Scientist: The target is a histidine phosphatase family protein from Actinomycetota: MTLYLVRHGSAGARDDSDPHDDDRPLDPIGHQQAERIRDWLVHESPVVVRSSPYRRCVQTVDPLAAALGLDVVVDERLAEGTPIEESWALVEELVTTTAVLCSHGDVIPELVSRAQRRGMVVPGKSGCSKGSVWALRHWDDRTFATGLYTPVRV

The starting binder is a nanobody: QVQLVESGGGLAKPGGSLRLSCVATGTISRIYDAGWYRQAPGKDRELVAEIEGNGDTDYADSVKGRFTISRDDAKNAVYLQMSDLKSEDTAVYYCNIEAKLYGSPSKDGDDYWGQGTRVTVSS

Predicted structure:
């Protein structure tokens, strides 16, 4: 059982004059990252794909969900700015499945940091680049035993 | 707002060297990832080199061993040292920086792009 934490792909820069930043889509590089994520994670056979309601997050995992015959399920606990306790509760709900969670550059590092403070070993490198994937494995009632970070570059 | 000012492009001979610089202006609280992309005439923009906030680097196969990316967060700068230049390195080079600004309500970083600096390698 592996939990995959996916940060949305490249989406350009925020326009401060636009009150609907949650509608900002992936740019062409972000779409290429979404395709690379599909090509990789389809072979891991996830049974759950959940996403932040932000369009760029949904778009990042849409190709994967389509390839698996799954719907992307929107979950507000993955939205930008979500308190750690809410996003961690979602993680705990899914530890018995192979699942993909797409979220943001503030949520994912807090989840990884909590797992590490509770004993998760990161044998490789750490980061949170756009389009990157954390693979968290072997839940023990408090945390995961290992986390593996993979950037997705195109 | 953030502006990226690229410099260091120009004409080089095969086997020569150039150093590209990219300096970000603005009220930046943190730079996450940064990189250099290039676009040759008639081709798609491609990644050349990327450097993460932790210093980890990645390079396109075509430039491994010849190009070195580096960063100086105190100066909000990203550099590309280009050595052993080849004619196929001729392109417009674009700096990309993912950054968070002071006072931004967003917790997520945004991508910023430079205007491009031209590199021409010819005999």
């Amino acid at each position: 059982m592996t939990l995959y934490l996916v940060r949305h792909g490249s989406a350009g820069a925020r326009d401060d004059s636009d009150p609907h930043d949650d509608d900002r889509p992936l740019d062409p590089i972000g779409h290429q990252q979404a395709e690379r994520i599909r090509d990789w994670l389809v072979h891991e056979s996830p049974v759950v794909v959940r996403s932040s309601p932000y369009r760029r997050c949904v778009q990042t995992v849409d190709p994967l969900a389509a390839a698996l015959g799954l719907d992307v399920v929107v979950d507000e606990r993955l939205a930008e700015g979500t308190p750690i306790e809410e996003s961690w509760a979602l993680v705990e709900e899914l530890v018995t499945t192979t699942a993909v969670l797409c979220s943001h550059g503030d949520v994912i590092p807090e989840l990884v940091s909590r797992a590490q403070r509770r004993g998760m070993v990161v044998p490789g490198k750490s980061g949170c680049s756009k389009g990157s994937v954390w693979a968290l494995r072997h839940w023990d009632d408090r945390t995961f035993a290992t986390g593996l970070y993979t950037p997705v570059r195109v | 707002q953030v502006q990226l000012v690229e410099s260091g492009g120009g004409l080089a001979k095969p086997g020569g060297s150039l150093r590209l610089s990219c300096v970000a202006t603005g009220t930046i609280s943190r730079i996450y990832d940064a990189g250099w992309y290039r676009q040759a005439p008639g081709k798609d923009r491609e990644l050349v080199a990327e450097i993460e906030g932790n210093g980890d680097t990645d390079y396109a196969d075509s430039v491994k061993g010849r190009f070195t990316i580096s960063r100086d967060d105190a100066k909000n700068a990203v550099y590309l040292q280009m050595s052993d230049l080849k004619s196929e390195d001729t392109a417009v080079y674009y700096c990309n920086i993912e950054a968070k600004l002071y006072g931004s309500p967003s917790k997520d970083g945004d991508d910023y792009w430079g205007q491009g600096t031209r590199v021409t390698v010819s005999s």

Where do they meet?

Colleague: The nanobody's CDR3 loop reaches into a pocket lined by target R7, H8, E80 and H104, and runs along the target loop from S10 to R14. CDR2 faces target K125 and R153. Numbering is sequential along each chain, with no antibody scheme. All structures and outcomes here are computed predictions, and no binding has been measured.

Scientist: Binder D110, in CDR3, lies against target A13 and R14 and forms salt bridges with R14 and R24. What does D110H do?

Colleague: It is predicted to diminish binding, so the starting design remains our reference. The variant cannot be placed reliably, but a mostly neutral histidine probably makes a poorer partner for two arginines.

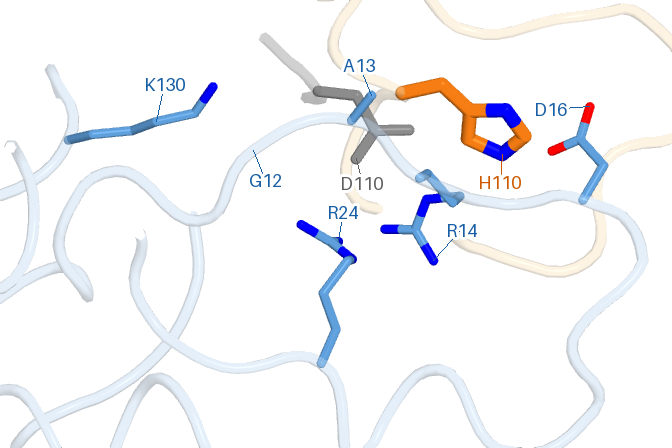
D110H near target R14 and R24, with the old side chain gray, the new one orange and target residues blue. Here and below, any dashes link polar atoms that lie close in one sampled model; some don't hold up in repeat predictions, and the text doesn't count them.

Scientist: In CDR2, E50 rests against target R153 and pairs with its charge. How about E50V?

Colleague: That swap is predicted to boost binding greatly, and the variant becomes the reference. V50 still touches R153, while binder D33 gains a salt bridge to that arginine and a hydrogen bond to target S129. Binder D58 loses its contact with R153. With several binder acids crowded here, removing one may let the arginine pair more favorably.

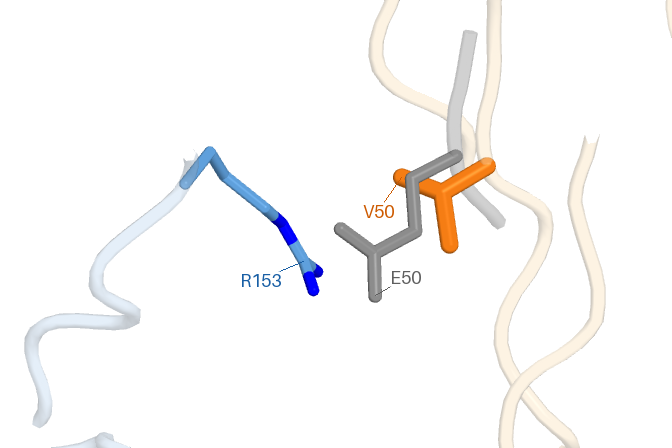
E50V beside target R153.

Scientist: E98, in CDR3, makes a salt bridge with target R7. What happens with E98P?

Colleague: The predicted effect is strongly negative, and no dependable complex emerges. Proline removes the charge and also restricts the backbone, so either could be responsible.

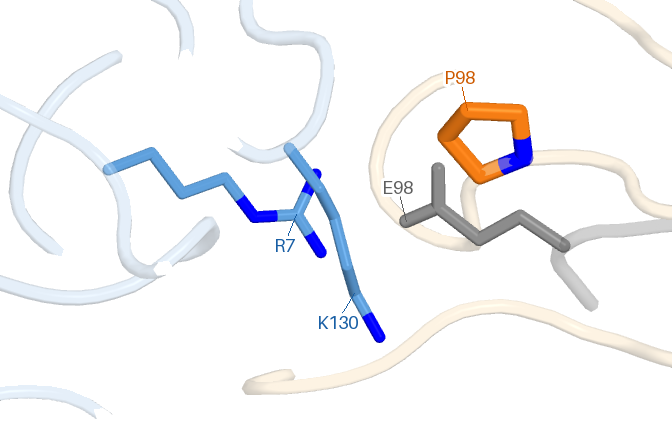
E98P with target R7 and K130.

Scientist: CDR3's D111 hydrogen-bonds to target S10, pairs backbones with G12 and A13, and forms a salt bridge with K130, though it sits near the target's acidic D27. And D111Q?

Colleague: It is predicted to be neutral, so the reference keeps D111. Glutamine retains those hydrogen bonds and adds one to the backbone of target A11. The salt bridge goes, but so does the repulsion from D27, and these changes may balance.

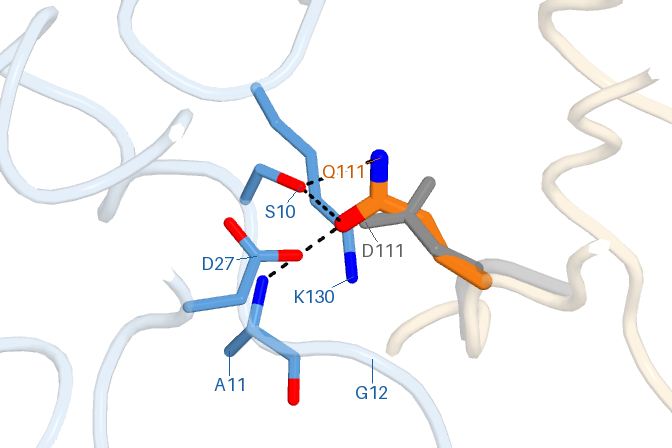
D111Q among target S10, A11, G12, D27 and K130.

Scientist: Binder S104, also in CDR3, only grazes target R14. What about S104L?

Colleague: This swap is predicted to be deleterious. Leucine reaches target D16, while binder K107 loses its backbone hydrogen bond to target E80. A greasy side chain against an acid probably offers little to offset that loss.

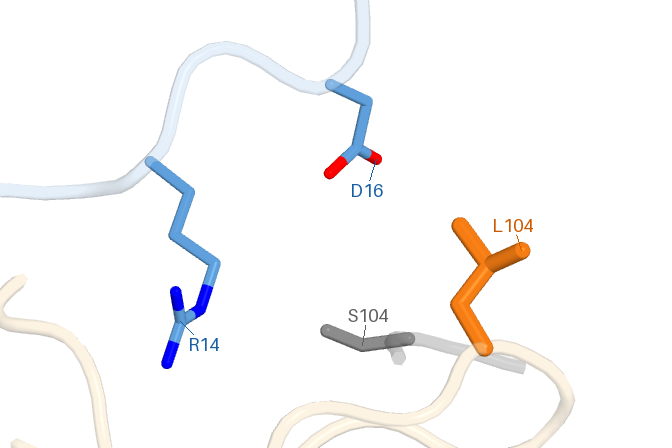
S104L near target R14 and D16.

Scientist: With V50 in place, binder D110 still pairs with target R14 and R24, and also bonds to R14's backbone. What does D110H do in this setting?

Colleague: It is predicted to diminish binding sharply. Histidine merely leans on R14, without the salt bridges or that hydrogen bond. Despite new bonds elsewhere, binder K107 loses its hold on target E80, and binder D108 its bond to target H104. The aspartate seems to help seat the surrounding loop.

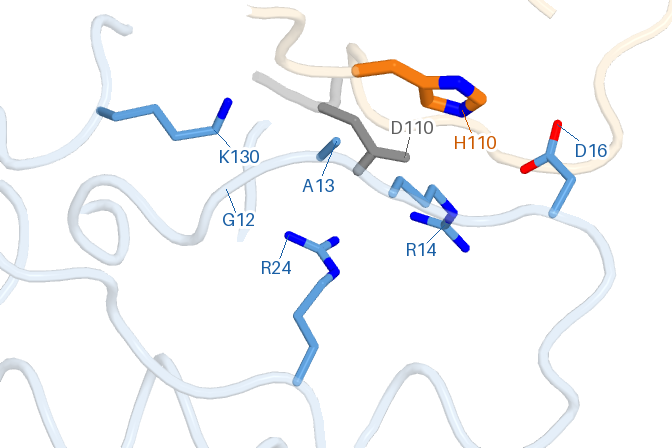
D110H in the V50 design, with target A13, R14 and R24.

Scientist: Binder D108 sits in the pocket near target E80, forming a salt bridge with R7 and hydrogen bonds to H8, H104 and the backbone of G105. How does D108N fare?

Colleague: It is predicted to be highly deleterious, and the binder's placement becomes uncertain. Asparagine is nearly the same size, which suggests that the pocket favors a negative charge, even with E80 nearby.

Scientist: What is that compared with?

Colleague: The reference carrying E50V. That variant is out of turn, though: D111L comes before it.

Scientist: Then take D111L, which replaces the binder aspartate contacting target S10, G12, A13 and K130.

Colleague: The predicted effect is large and negative, with no trustworthy arrangement to inspect. Glutamine also lacks a charge and is tolerated, so leucine's trouble is more likely its branched shape or its inability to form side-chain hydrogen bonds.

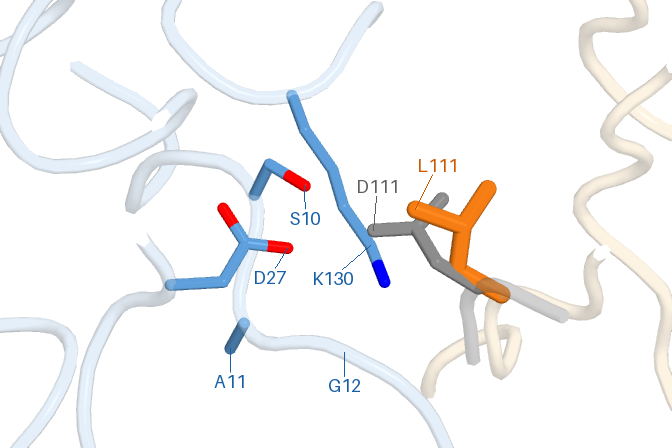
D111L with target S10, G12 and K130.

Scientist: And D108N, at the binder acid paired with target R7, follows on that same reference?

Colleague: Yes, and given its large predicted loss, the reference keeps D108.

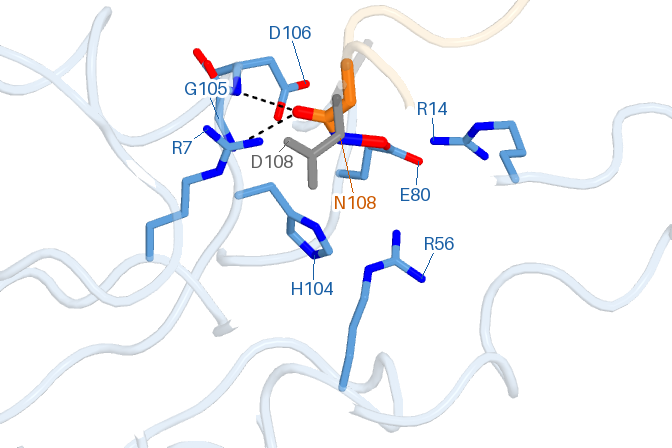
D108N among target R7, E80, H104 and G105.

Scientist: At the end of CDR3, Y112 lies against target A13. What comes of Y112P?

Colleague: It is predicted to diminish binding greatly. The new contacts cannot be read with confidence. Losing the aromatic ring could matter, as could proline's constraint on the base of the loop.

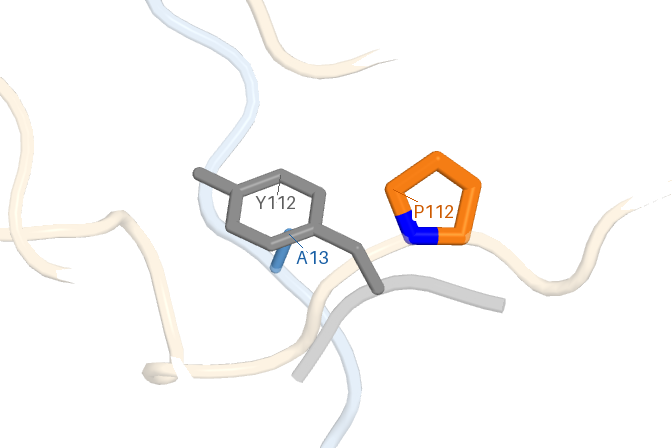
Y112P laid onto the reference's pose, beside target A13.

Scientist: Binder S106, in CDR3, hydrogen-bonds to target R14 and E80. What about S106K?

Colleague: The variant is predicted to be strongly deleterious. Lysine finds no lasting partner, and binder K107, D108 and G109 lose hydrogen bonds to target E80, H104 and K130, respectively. A long, positive side chain near R14 may unsettle this whole stretch.

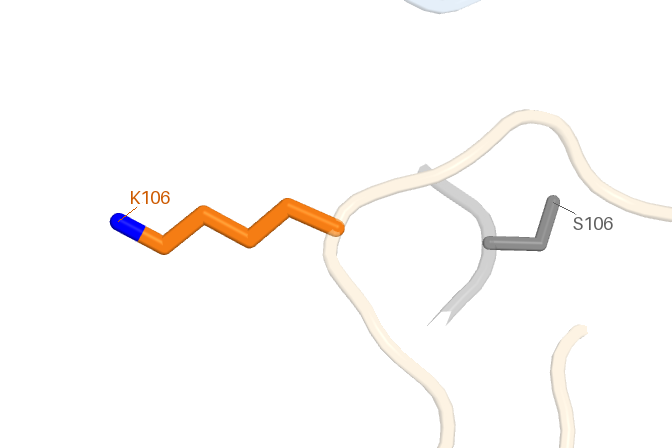
S106K, with the reference binder laid onto the variant's pose.

Scientist: Back in CDR2, D56 rests against target K125 in the reference. What does D56N do?

Colleague: The predicted effect is strongly positive, and N56 joins V50 in the reference. It keeps the K125 contact and adds a hydrogen bond to the backbone of target S126. Binder E52 also gains bonds to target S129 and Y149. An amide can donate a hydrogen bond where a carboxylate cannot, and one less charge may suit this acidic part of the binder.

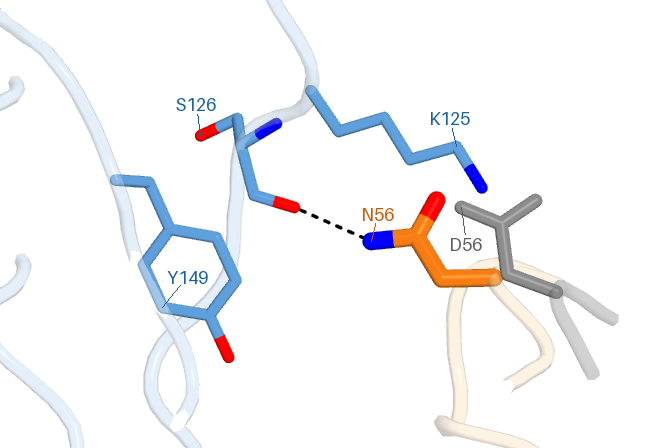
D56N with target K125, S126 and Y149.

Scientist: D33, in CDR1, hydrogen-bonds to target S129 and forms a salt bridge with R153. And D33N?

Colleague: It is predicted to diminish binding substantially. Asparagine loses both interactions and only brushes target R7, C128 and S129. This acid appears to be an important partner for R153, so the same swap has opposite effects at binder positions 33 and 56.

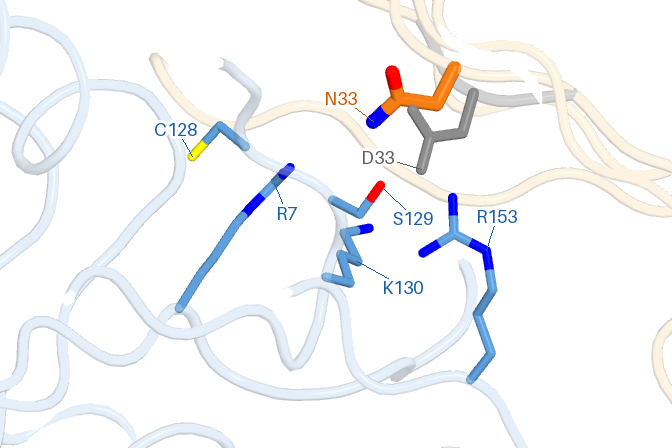
D33N near target R7, C128, S129 and R153.

Scientist: Binder D108 still engages target R7, H8, H104 and G105. How does D108E compare?

Colleague: It is predicted to be beneficial and is carried into the reference. Glutamate keeps those partners and adds a salt bridge to target R56, probably through its extra reach. Binder E98 gains a salt bridge to target K130, although binder S106 loses its bond to target E80, and binder D110 its salt bridge to target R14. Together with D108N, this suggests that charge matters here and length refines the fit.

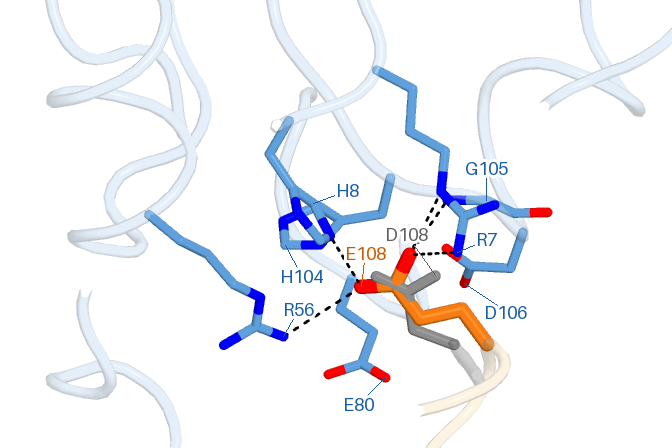
D108E among target R7, H8, R56, H104 and G105.

Scientist: Binder D111 now contacts target S10, G12 and K130. What happens with D111N?

Colleague: Predicted binding is essentially unchanged, and the reference stays. Asparagine keeps the backbone pairing with G12, loses the S10 bond, and replaces the K130 salt bridge with a hydrogen bond. Binder E98 also loses its bridge to K130. Taken with glutamine and leucine, this points to polarity mattering more than charge.

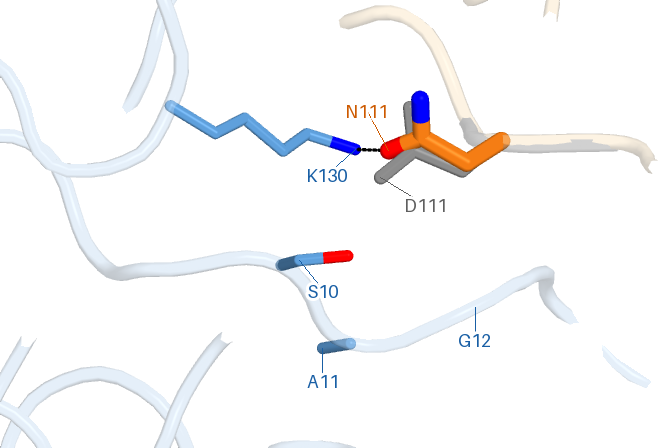
D111N beside target S10, G12 and K130.

Scientist: CDR3's K107 touches target E80 and D106, with a backbone hydrogen bond to E80. What about K107D?

Colleague: The predicted effect is negative. Aspartate still touches D106 but loses E80, and neighboring contacts rearrange. Placing an acid beside two target acids is probably unfavorable.

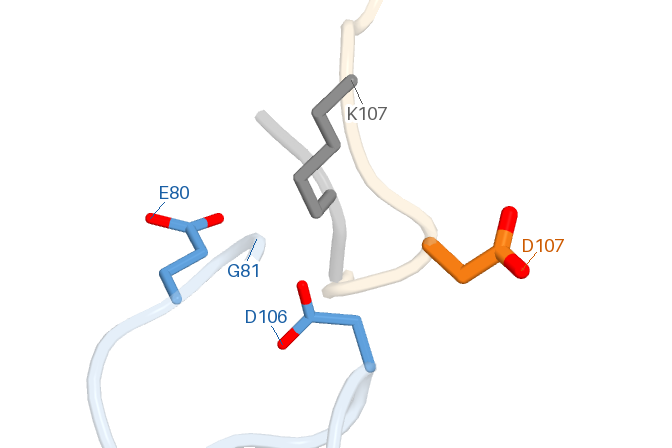
K107D with target E80, G81 and D106.

Scientist: Which design comes out best overall?

Colleague: The one carrying E50V, D56N and D108E. It has a confidently modelled interface and is predicted to bind far better than the start. Its sequence is: QVQLVESGGGLAKPGGSLRLSCVATGTISRIYDAGWYRQAPGKDRELVAVIEGNGNTDYADSVKGRFTISRDDAKNAVYLQMSDLKSEDTAVYYCNIEAKLYGSPSKEGDDYWGQGTRVTVSS

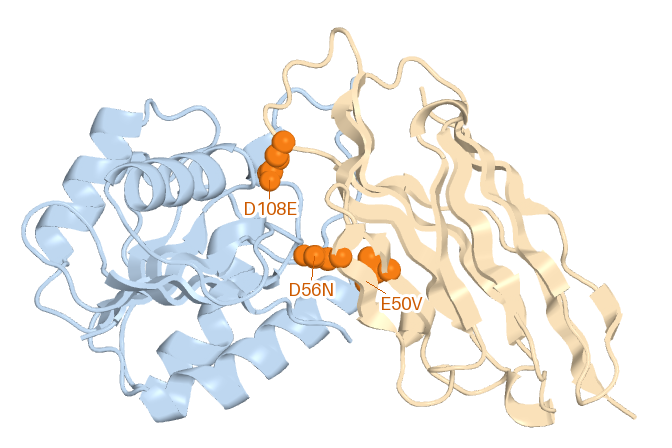
The final complex, with the target pale blue, the binder pale orange and the side chains from E50V, D56N and D108E as orange spheres.

Scientist: So what does this target want from a binder?

Colleague: In CDR3, the predictions favor acids matched to the target's basic residues: glutamate at 108 for R7 and R56, E98 for R7 and K130, and D110 for R24. Binder position 111 appears to need a polar side chain, either acid or amide. Lysine suits position 107, where the facing target residues are acidic.

Around target R153 and S126, they favor keeping binder D33, with a small hydrophobic valine at 50 and a hydrogen-bonding amide at 56. Framework Y37 and W113 rest against target I29, though no variant tests them.

The predictions argue against neutralizing binder positions 33, 108 or 110, and against proline at 98 or 112, leucine at 104 or 111, lysine at 106 and aspartate at 107. Each charge is best judged by its immediate neighbors on both proteins.